Shaping a minibinder against a DUF2971 protein

A tryptophan, with its broad double ring, sits in a loop at the binding site of our target, a DUF2971 domain-containing protein from Flavobacteriaceae. Facing it is a helical minibinder of 77 residues. All structures and binding outcomes here are computed predictions, with no affinity measurements behind them.

Target sequence: MNYYSLKLRLWDTSILDEHSDGPKVYPQANGDRISNNNGYLSKGGNFGKIFFENVVDNAPVFDYFHLYSLSYQKEYDWILLDAYSYIGQNVPSCRGFLISERLKNMLEQFEISKPFRFYKSKLMFHGKKLPYYIFHLAQNEWNNLIFESSKYFELNENGNLTQLSVSVRNRKEFKFLFKESKNKQLIWKLKLKQHSDIFYFPFIDKGGYVISEKLKNRINELGFKGFQITKLDKVEFL

Starting binder: MHIAELYEKRYDEILDEMMKIDDPEEMKKFLKEVIEEMKSNGLPDIQIRFLLKELLNHAVDSDLLMEFIEFVEENMK

The predicted pose of the binder on its target:
């Protein structure tokens, strides 16, 4: 199964696309106006713990995010994205992103690595509160990796792969190899216990979110906006 | 424009450095240095918060994530 890297946009188009005649994009959602509902985000509270394979049921509605341009006049015709990076003092600081309802409905047709949740939210856009969701992908990447069945190769100057004689048996030894190999051209062939259409694996190939070819094709077919999808060059998931 | 080009490359460099840091106090020191760097290069505070949140979500695989994000918020004042 082929996998791809999925990343969110980091920059608005006025910074990157100054000479573009196309629609402008503000790729971040600001949640600083969302209240701390019932102390849900108190120190040591529920969202501080959800990163560790824990998800929250009965979360409050996170009302609301807005697309705030700090530096720009209103002469731009800003467009709406299906996926945003987000911030806010009273929103979950977790692996995930803010998504449109149509993107949520599409993702629910695919295999999402567990555990995950969609927390109800609202996005203020042109005076209307639109239904958006915080997609929380709470999986533990280390629990899905079969270390003993994974293989590691050095790519030489001629483009040939030589398998390394290394013993990687756990997370500590994996991170050691990762640190020791930063200046080498390694190809990481990682055996998974379970395959899914979307999961998180941050350490190789500037990763983060990893998606199946099937999900990549569906995103492109339906024209969802807010993603950068690239091929994985240094990692293969078996 | 120019700042975006700078931070496209710099983002990856910062991430690489963050992923080498195991000690929480070393991480906090590094975060302060990055905040000062980003401010000196003219990034607005809200953009710094977005970038560091994304960087921390990539780099931190422990329950310290919330502590580091709170640290960034405190140091943006």
């Amino acid at each position: 199964m082929n996998y791809y890297s999925l990343k969110l946009r980091l920059w608005d188009t006025s910074i990157l696309d100054e000479h573009s005649d196309g629609p402008k994009v503000y790729p971040q959602a600001n949640g600083d106006r969302i209240s701390n509902n019932n102390g849900y985000l108190s120190k040591g509270g529920n969202f501080g713990k959800i990163f560790f394979e824990n998800v929250v049921d009965n979360a409050p509605v996170f009302d609301y995010f807005h697309l705030y341009s700090l530096s720009y006049q209103k002469e731009y015709d800003w467009i709406l994205l299906d996926a945003y990076s987000y911030i806010g003092q009273n929103v979950p600081s977790c692996r995930g992103f803010l998504i449109s309802e149509r993107l949520k409905n599409m993702l629910e047709q695919f295999e999402i690595s567990k555990p995950f949740r969609f927390y109800k939210s609202k996005l203020m856009f042109h005076g209307k509160k639109l239904p958006y969701y915080i997609f929380h992908l709470a999986q533990n990447e280390w629990n899905n990796l079969i270390f003993e069945s994974s293989k590691y190769f050095e790519l030489n100057e001629n483009g040939n792969l030589t398998q390394l004689s290394v013993s990687v048996r756990n997370r500590k030894e994996f991170k050691f190899l990762f640190k020791e190999s930063k200046n080498k051209q390694l190809i990481w062939k990682l055996k998974l216990k379970q395959h899914s259409d979307i999961f998180y694996f941050p350490f190789i190939d500037k990763g983060g979110y990893v998606i199946s070819e099937k999900l990549k094709n569906r995103i492109n077919e339906l024209g969802f906006k807010g993603f950068q999808i690239t091929k994985l060059d240094k990692v293969e998931f078996l | 424009m120019h700042i975006a080009e700078l931070y496209e490359k710099r983002y990856d460099e910062i991430l690489d450095e963050m992923m080498k840091i195991d000690d929480p106090e070393e991480m906090k020191k590094f975060l302060k240095e990055v905040i000062e760097e980003m401010k000196s290069n003219g990034l607005p505070d809200i953009q710094i918060r977005f970038l560091l949140k994304e960087l921390l979500n990539h780099a931190v695989d422990s329950d310290l994530l919330m502590e580091f994000i709170e640290f960034v918020e405190e140091n943006m004042k």

Each mutant is made from the best design so far, called the template, and is compared with it. Changes are always in the binder, and the starting design is the first template.

L51, in the binder's third helix, rests against the target's W11. Up, down or flat: what does L51A do to binding?

Prediction: Down. Alanine still reaches W11, but a methyl group probably covers much less of the ring than leucine does.

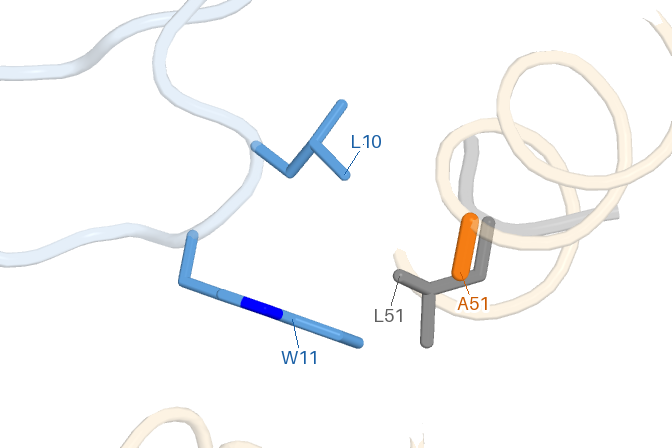
L51A beside the target's L10 and W11, with the old side chain gray, the new one orange and target residues blue. Dashes in these pictures mark polar contacts in a single prediction; the discussion ignores those that don't recur across predictions.

The binder's E8 grazes the target's W11, while its N57 hydrogen bonds with the target's R95 and Y200. After E8N and N57R, how does the mutant compare with the template?

Prediction: It binds worse. N8 hydrogen bonds to W11. R57 keeps the Y200 bond and reaches the backbone of the target's Y86 and C94, but gives up R95, and the binder's K53 loses its own bond to Y86. The long arginine may disrupt a close polar fit, though the two changes cannot be separated.

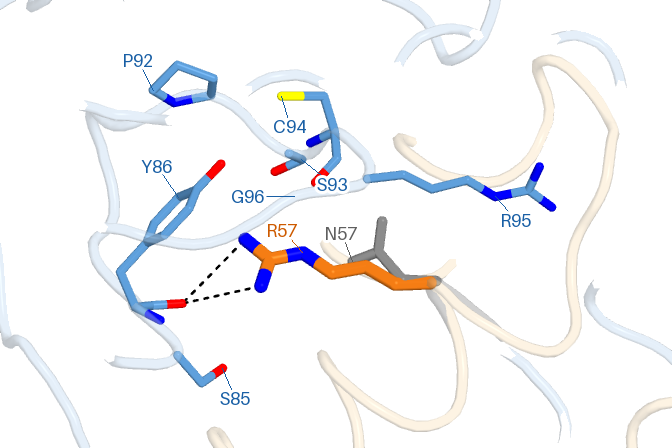
N57R near the target's Y86, C94 and R95.

Q47, in the binder's third helix, also lies against the target's W11. Does Q47D make the binder stickier?

Prediction: No, less sticky. Aspartate leaves W11 and only brushes the target's Y26. A shorter, charged side chain probably suits these aromatic surroundings poorly, being costly to strip of water.

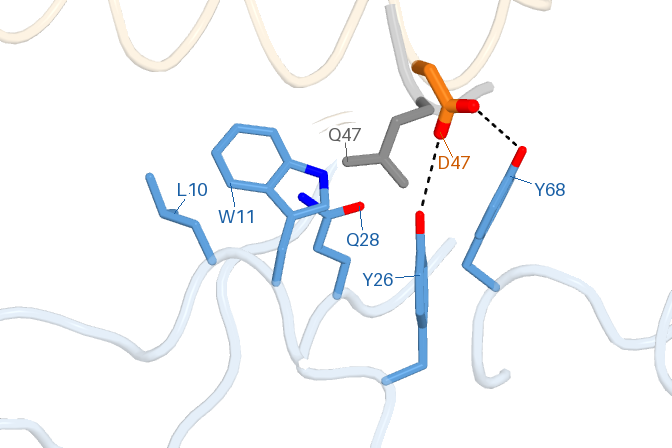
Q47D among the target's W11, Y26, Q28 and Y68.

K20, in the binder's first helix, makes only glancing contact with the target's K179. Does K20Y send binding up, send it down or leave it flat?

Prediction: Up. Tyrosine settles against the target's F178, K179 and K182. Its ring probably benefits from the phenylalanine and the greasy stems of the lysines, and it removes a positive charge from a positive neighborhood. K20Y enters the template.

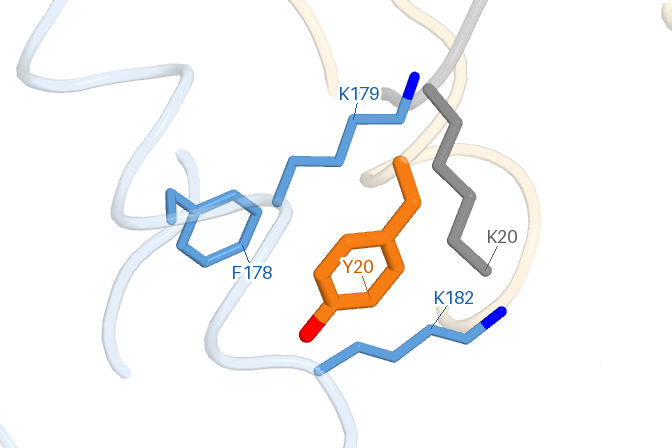
K20Y beside the target's F178, K179 and K182.

The binder's R49 forms a salt bridge with the target's D32, and its F50 nestles among the target's L10, Q28, S85 and I87. How does a mutant with R49K and F50Y compare with the template?

Prediction: It binds worse. K49 finds no lasting partner, and Y50 keeps only I87. The lost salt bridge, a poorly accommodated hydroxyl, or both could be responsible.

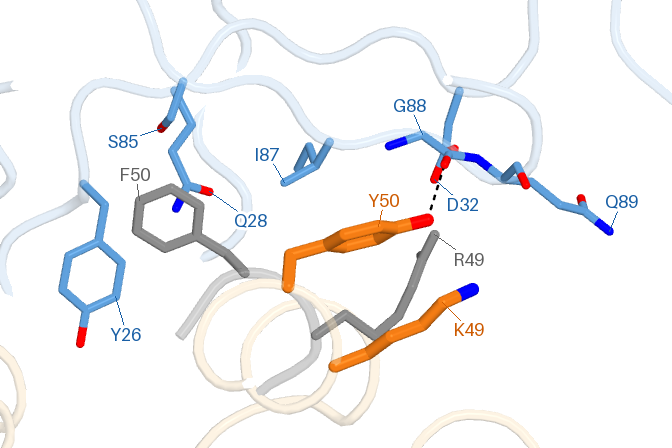
R49K and F50Y near the target's Q28, D32, S85 and I87.

In the current template, D12 of the binder's first helix just skims the target's K206. Is the binder stickier with D12E?

Prediction: No, about equally sticky. The longer glutamate forms a salt bridge with K206, but the binder's D61 loses one with the target's R171, and some packing slips elsewhere. These shifts may cancel. The template keeps D12.

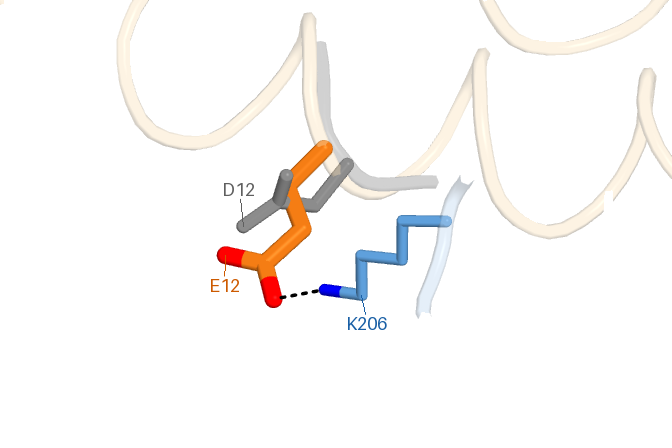
D12E beside the target's K206.

The binder's F50 sits among the target's L10, Q28, S85 and I87, with its neighbor L51 against W11. With F50H and L51Q, is binding up, down or flat?

Prediction: Down. Histidine keeps most of phenylalanine's partners but loses S85, and glutamine hardly reaches L10 or W11. The binder's R49 and D61 also lose salt bridges. Making this hydrophobic pair polar probably weakens its packing, in line with L51A, although neither change is tested alone.

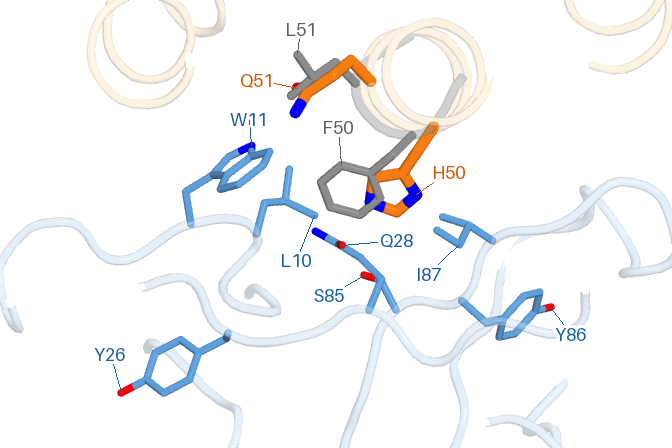
F50H and L51Q among the target's L10, W11, Q28, S85 and I87.

L15, in the binder's first helix, leans on the target's K206. How does L15D compare with the template?

Prediction: It binds comparably. Aspartate makes only faint contact with K206 and forms no salt bridge, while the binder's H58 now touches that lysine. Leucine's contact appears dispensable, but the template stays as it is.

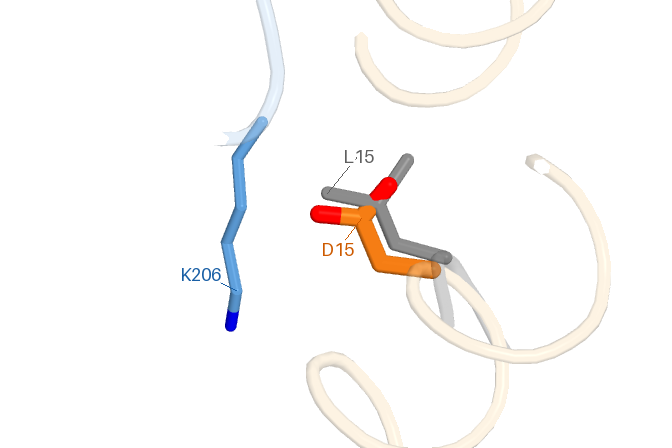
L15D next to the target's K206.

A59, in the binder's third helix, lightly touches the target's F203. Does A59D make the binder stickier?

Prediction: No, less sticky. Aspartate grazes the target's P202, and farther off the binder's I46 and R49 lose the target's N30 and D32. The local contacts explain little, though an unpaired charge beside nonpolar residues may be costly.

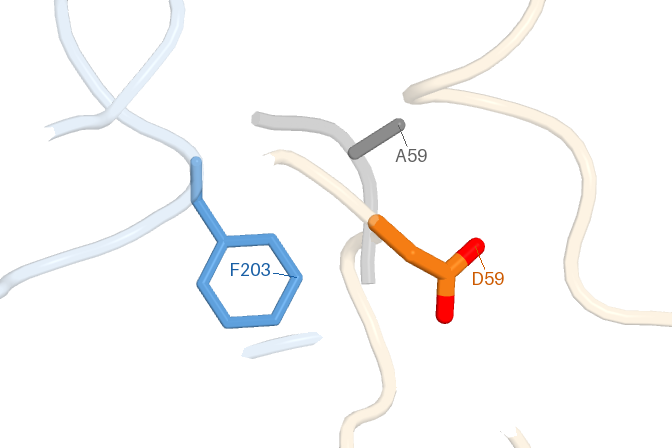
A59D near the target's F203.

In the binder's first helix, E5 brushes the target's T13, and M19 lies against the target's F178 and F203. Up, down or flat: what follows from E5V and M19V?

Prediction: Flat. V5 meets the target's L16, and V19 keeps both phenylalanines. A smaller hydrophobic side chain seems adequate at 19, unless the other change masks a loss. Neither is kept.

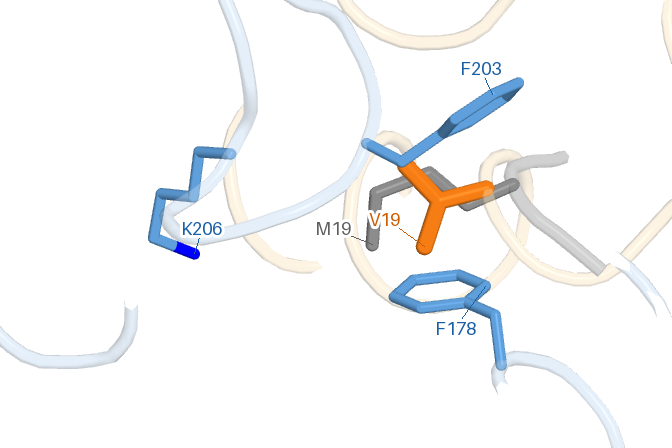
M19V beside the target's F178, F203 and K206.

The binder's D12 skims the target's K206, and E70, in its fourth helix, has no consistent target partner. How do D12E and E70D together compare with the template?

Prediction: The mutant binds better. E12 again pairs with K206, while D70 forms a salt bridge with the target's K43 and a hydrogen bond to its S93. Since D12E alone was neutral on this same template, the gain probably comes from E70D or from the combination. The shorter acid may hold its charge in a more useful place. Both changes enter the template.

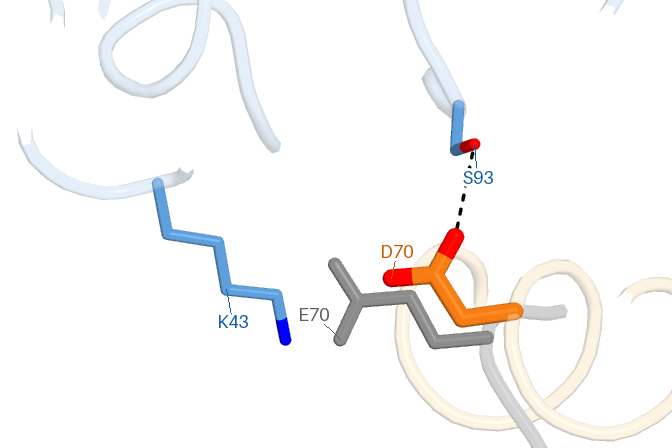
E70D near the target's K43 and S93.

Y11, in the binder's first helix, presses against the target's L10 and W11. Is the binder stickier with Y11N?

Prediction: No, less sticky. Asparagine loses L10 and scarcely reaches W11. A small amide probably cannot replace the broad surface that a ring offers this hydrophobic patch.

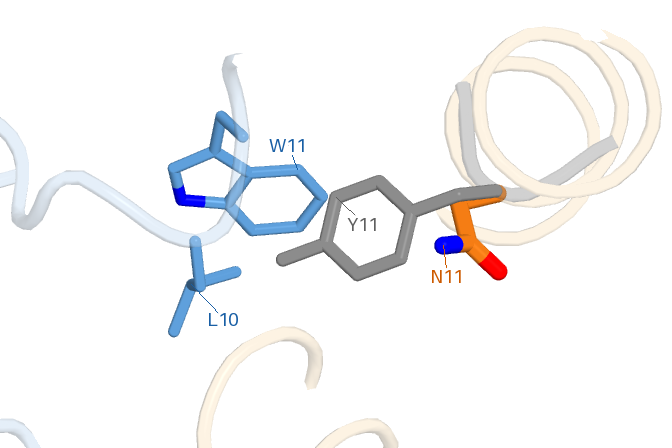
Y11N beside the target's L10 and W11.

The binder's H58 touches the target's K7 and hydrogen bonds to the backbone of G207, while its M66 rests on the target's F51 and S93. Do H58N and M66L move binding up, move it down or leave it flat?

Prediction: Flat. N58 bonds to the target's Y200 and, backbone to backbone, to F203, while L66 shifts to the target's F52. The binder's D61 loses R171 and F203. New contacts seem merely to replace old ones, and the template is unchanged.

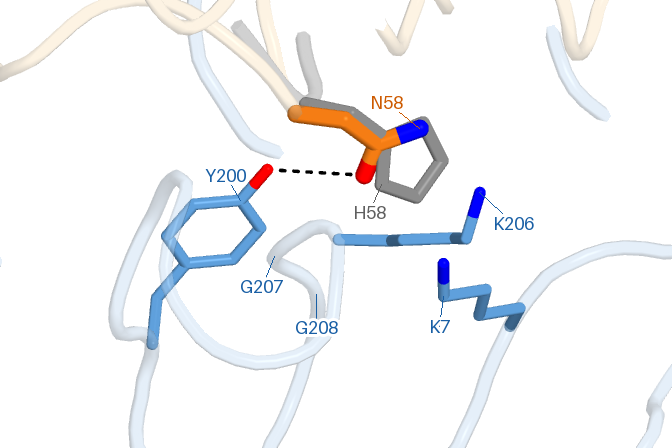
H58N among the target's K7, Y200, K206 and G207.

S62, in the loop between the binder's third and fourth helices, touches the target's F52 and hydrogen bonds to its R95 and E141. How does S62E compare with the template?

Prediction: It binds worse. Glutamate keeps F52 and gains a hydrogen bond to the target's N140 and a salt bridge with R171. However, it loses the R95 and E141 bonds and approaches the target's like-charged E53. A compact, neutral hydroxyl probably fits this network better.

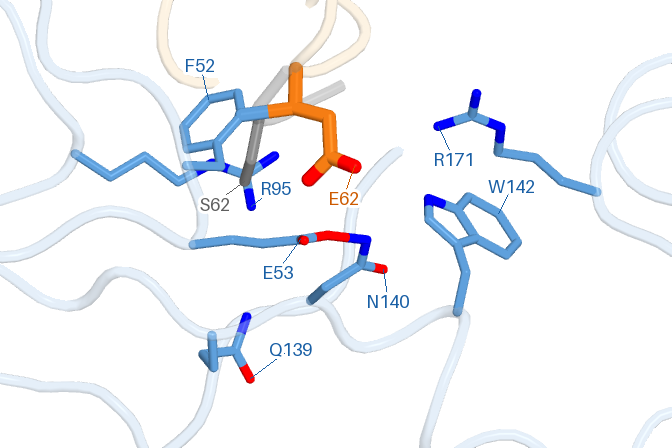
S62E among the target's F52, E53, R95, N140 and R171.

D22, in the loop after the binder's first helix, forms a salt bridge with the target's K179, and the binder's H58 contacts the target's K7 and G207. Do D22Q and H58Q make the binder stickier?

Prediction: Yes, stickier. Q22 lies along the target's K175 and K179 and hydrogen bonds to the K175 backbone. Q58 uses its own backbone to bond with the target's Y200 and F203, much as N58 did, and also reaches the K206 backbone. Glutamine's length and neutral amide may suit both sites, but neither change can take the credit alone. Both enter the template.

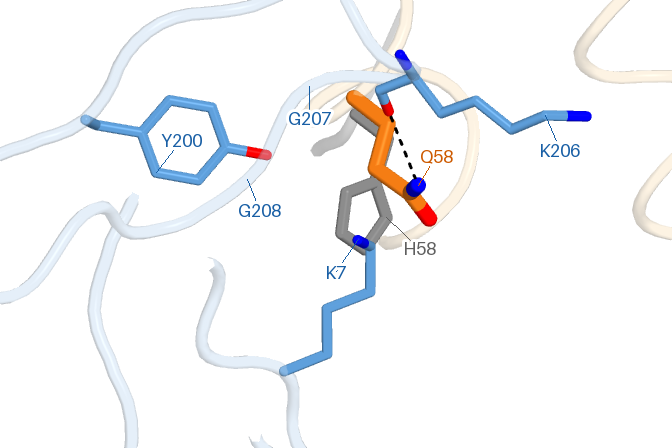
H58Q among the target's K7, Y200, K206 and G207.

In the binder's third helix, K53 hydrogen bonds to the backbone of the target's Y86, and E54 to the target's S85. With K53Q and E54S, is binding up, down or flat?

Prediction: Flat. Q53 preserves the Y86 bond and adds contact with the target's S93, while S54 loses S85 and only brushes L10. Small gains may offset that loss. Neither change is kept.

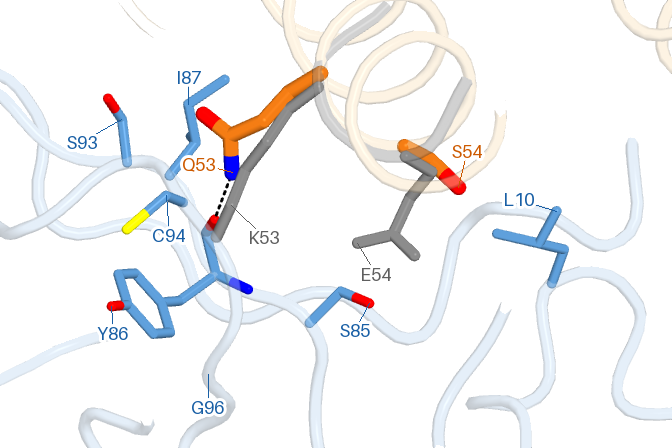
K53Q and E54S near the target's L10, S85, Y86 and S93.

The best design overall carries D12E, K20Y, D22Q, H58Q and E70D. It is predicted to bind far better than the starting design, with a confidently modelled interface.

Final binder: MHIAELYEKRYEEILDEMMYIQDPEEMKKFLKEVIEEMKSNGLPDIQIRFLLKELLNQAVDSDLLMEFIDFVEENMK

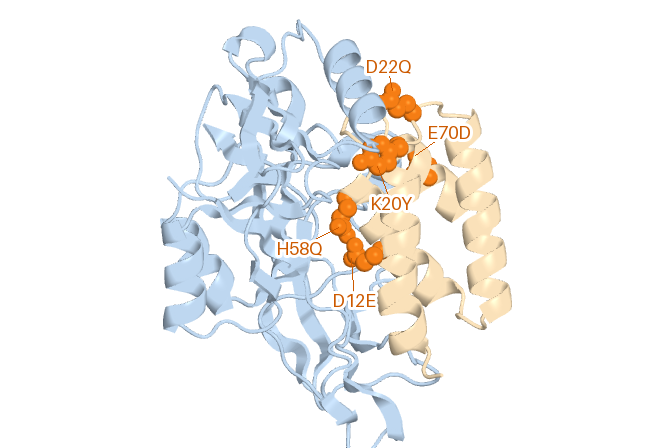
The whole final complex, with the target pale blue, the binder pale orange and side chains that differ from the start as orange spheres.

The predictions favor generous cover of the target's L10 and W11, with an aromatic ring at binder position 11 and leucine at 51. Nearby, they favor glutamine over aspartate at 47 and, on evidence from paired changes, phenylalanine at 50 against the target's I87 and arginine at 49 opposite its D32. The target's F178 and neighboring lysines suit tyrosine at binder position 20, with a hydrophobic residue at 19.

Around the target's R95, E141 and Y200, the predictions favor compact hydrogen bonders: serine at binder position 62 and, less certainly, asparagine at 57. Glutamines at 22 and 58 are favored as a pair, as are glutamate at 12 and aspartate at 70, although the contacts of D70 do not persist in the final model. Binder positions 5, 15, 53, 54 and 66 appear more tolerant.

The changes to avoid are those that shrink the side chains covering the target's W11 or put an acid at binder position 47, 59 or 62. A new salt bridge alone is no assurance of better predicted binding, especially when it displaces existing hydrogen bonds.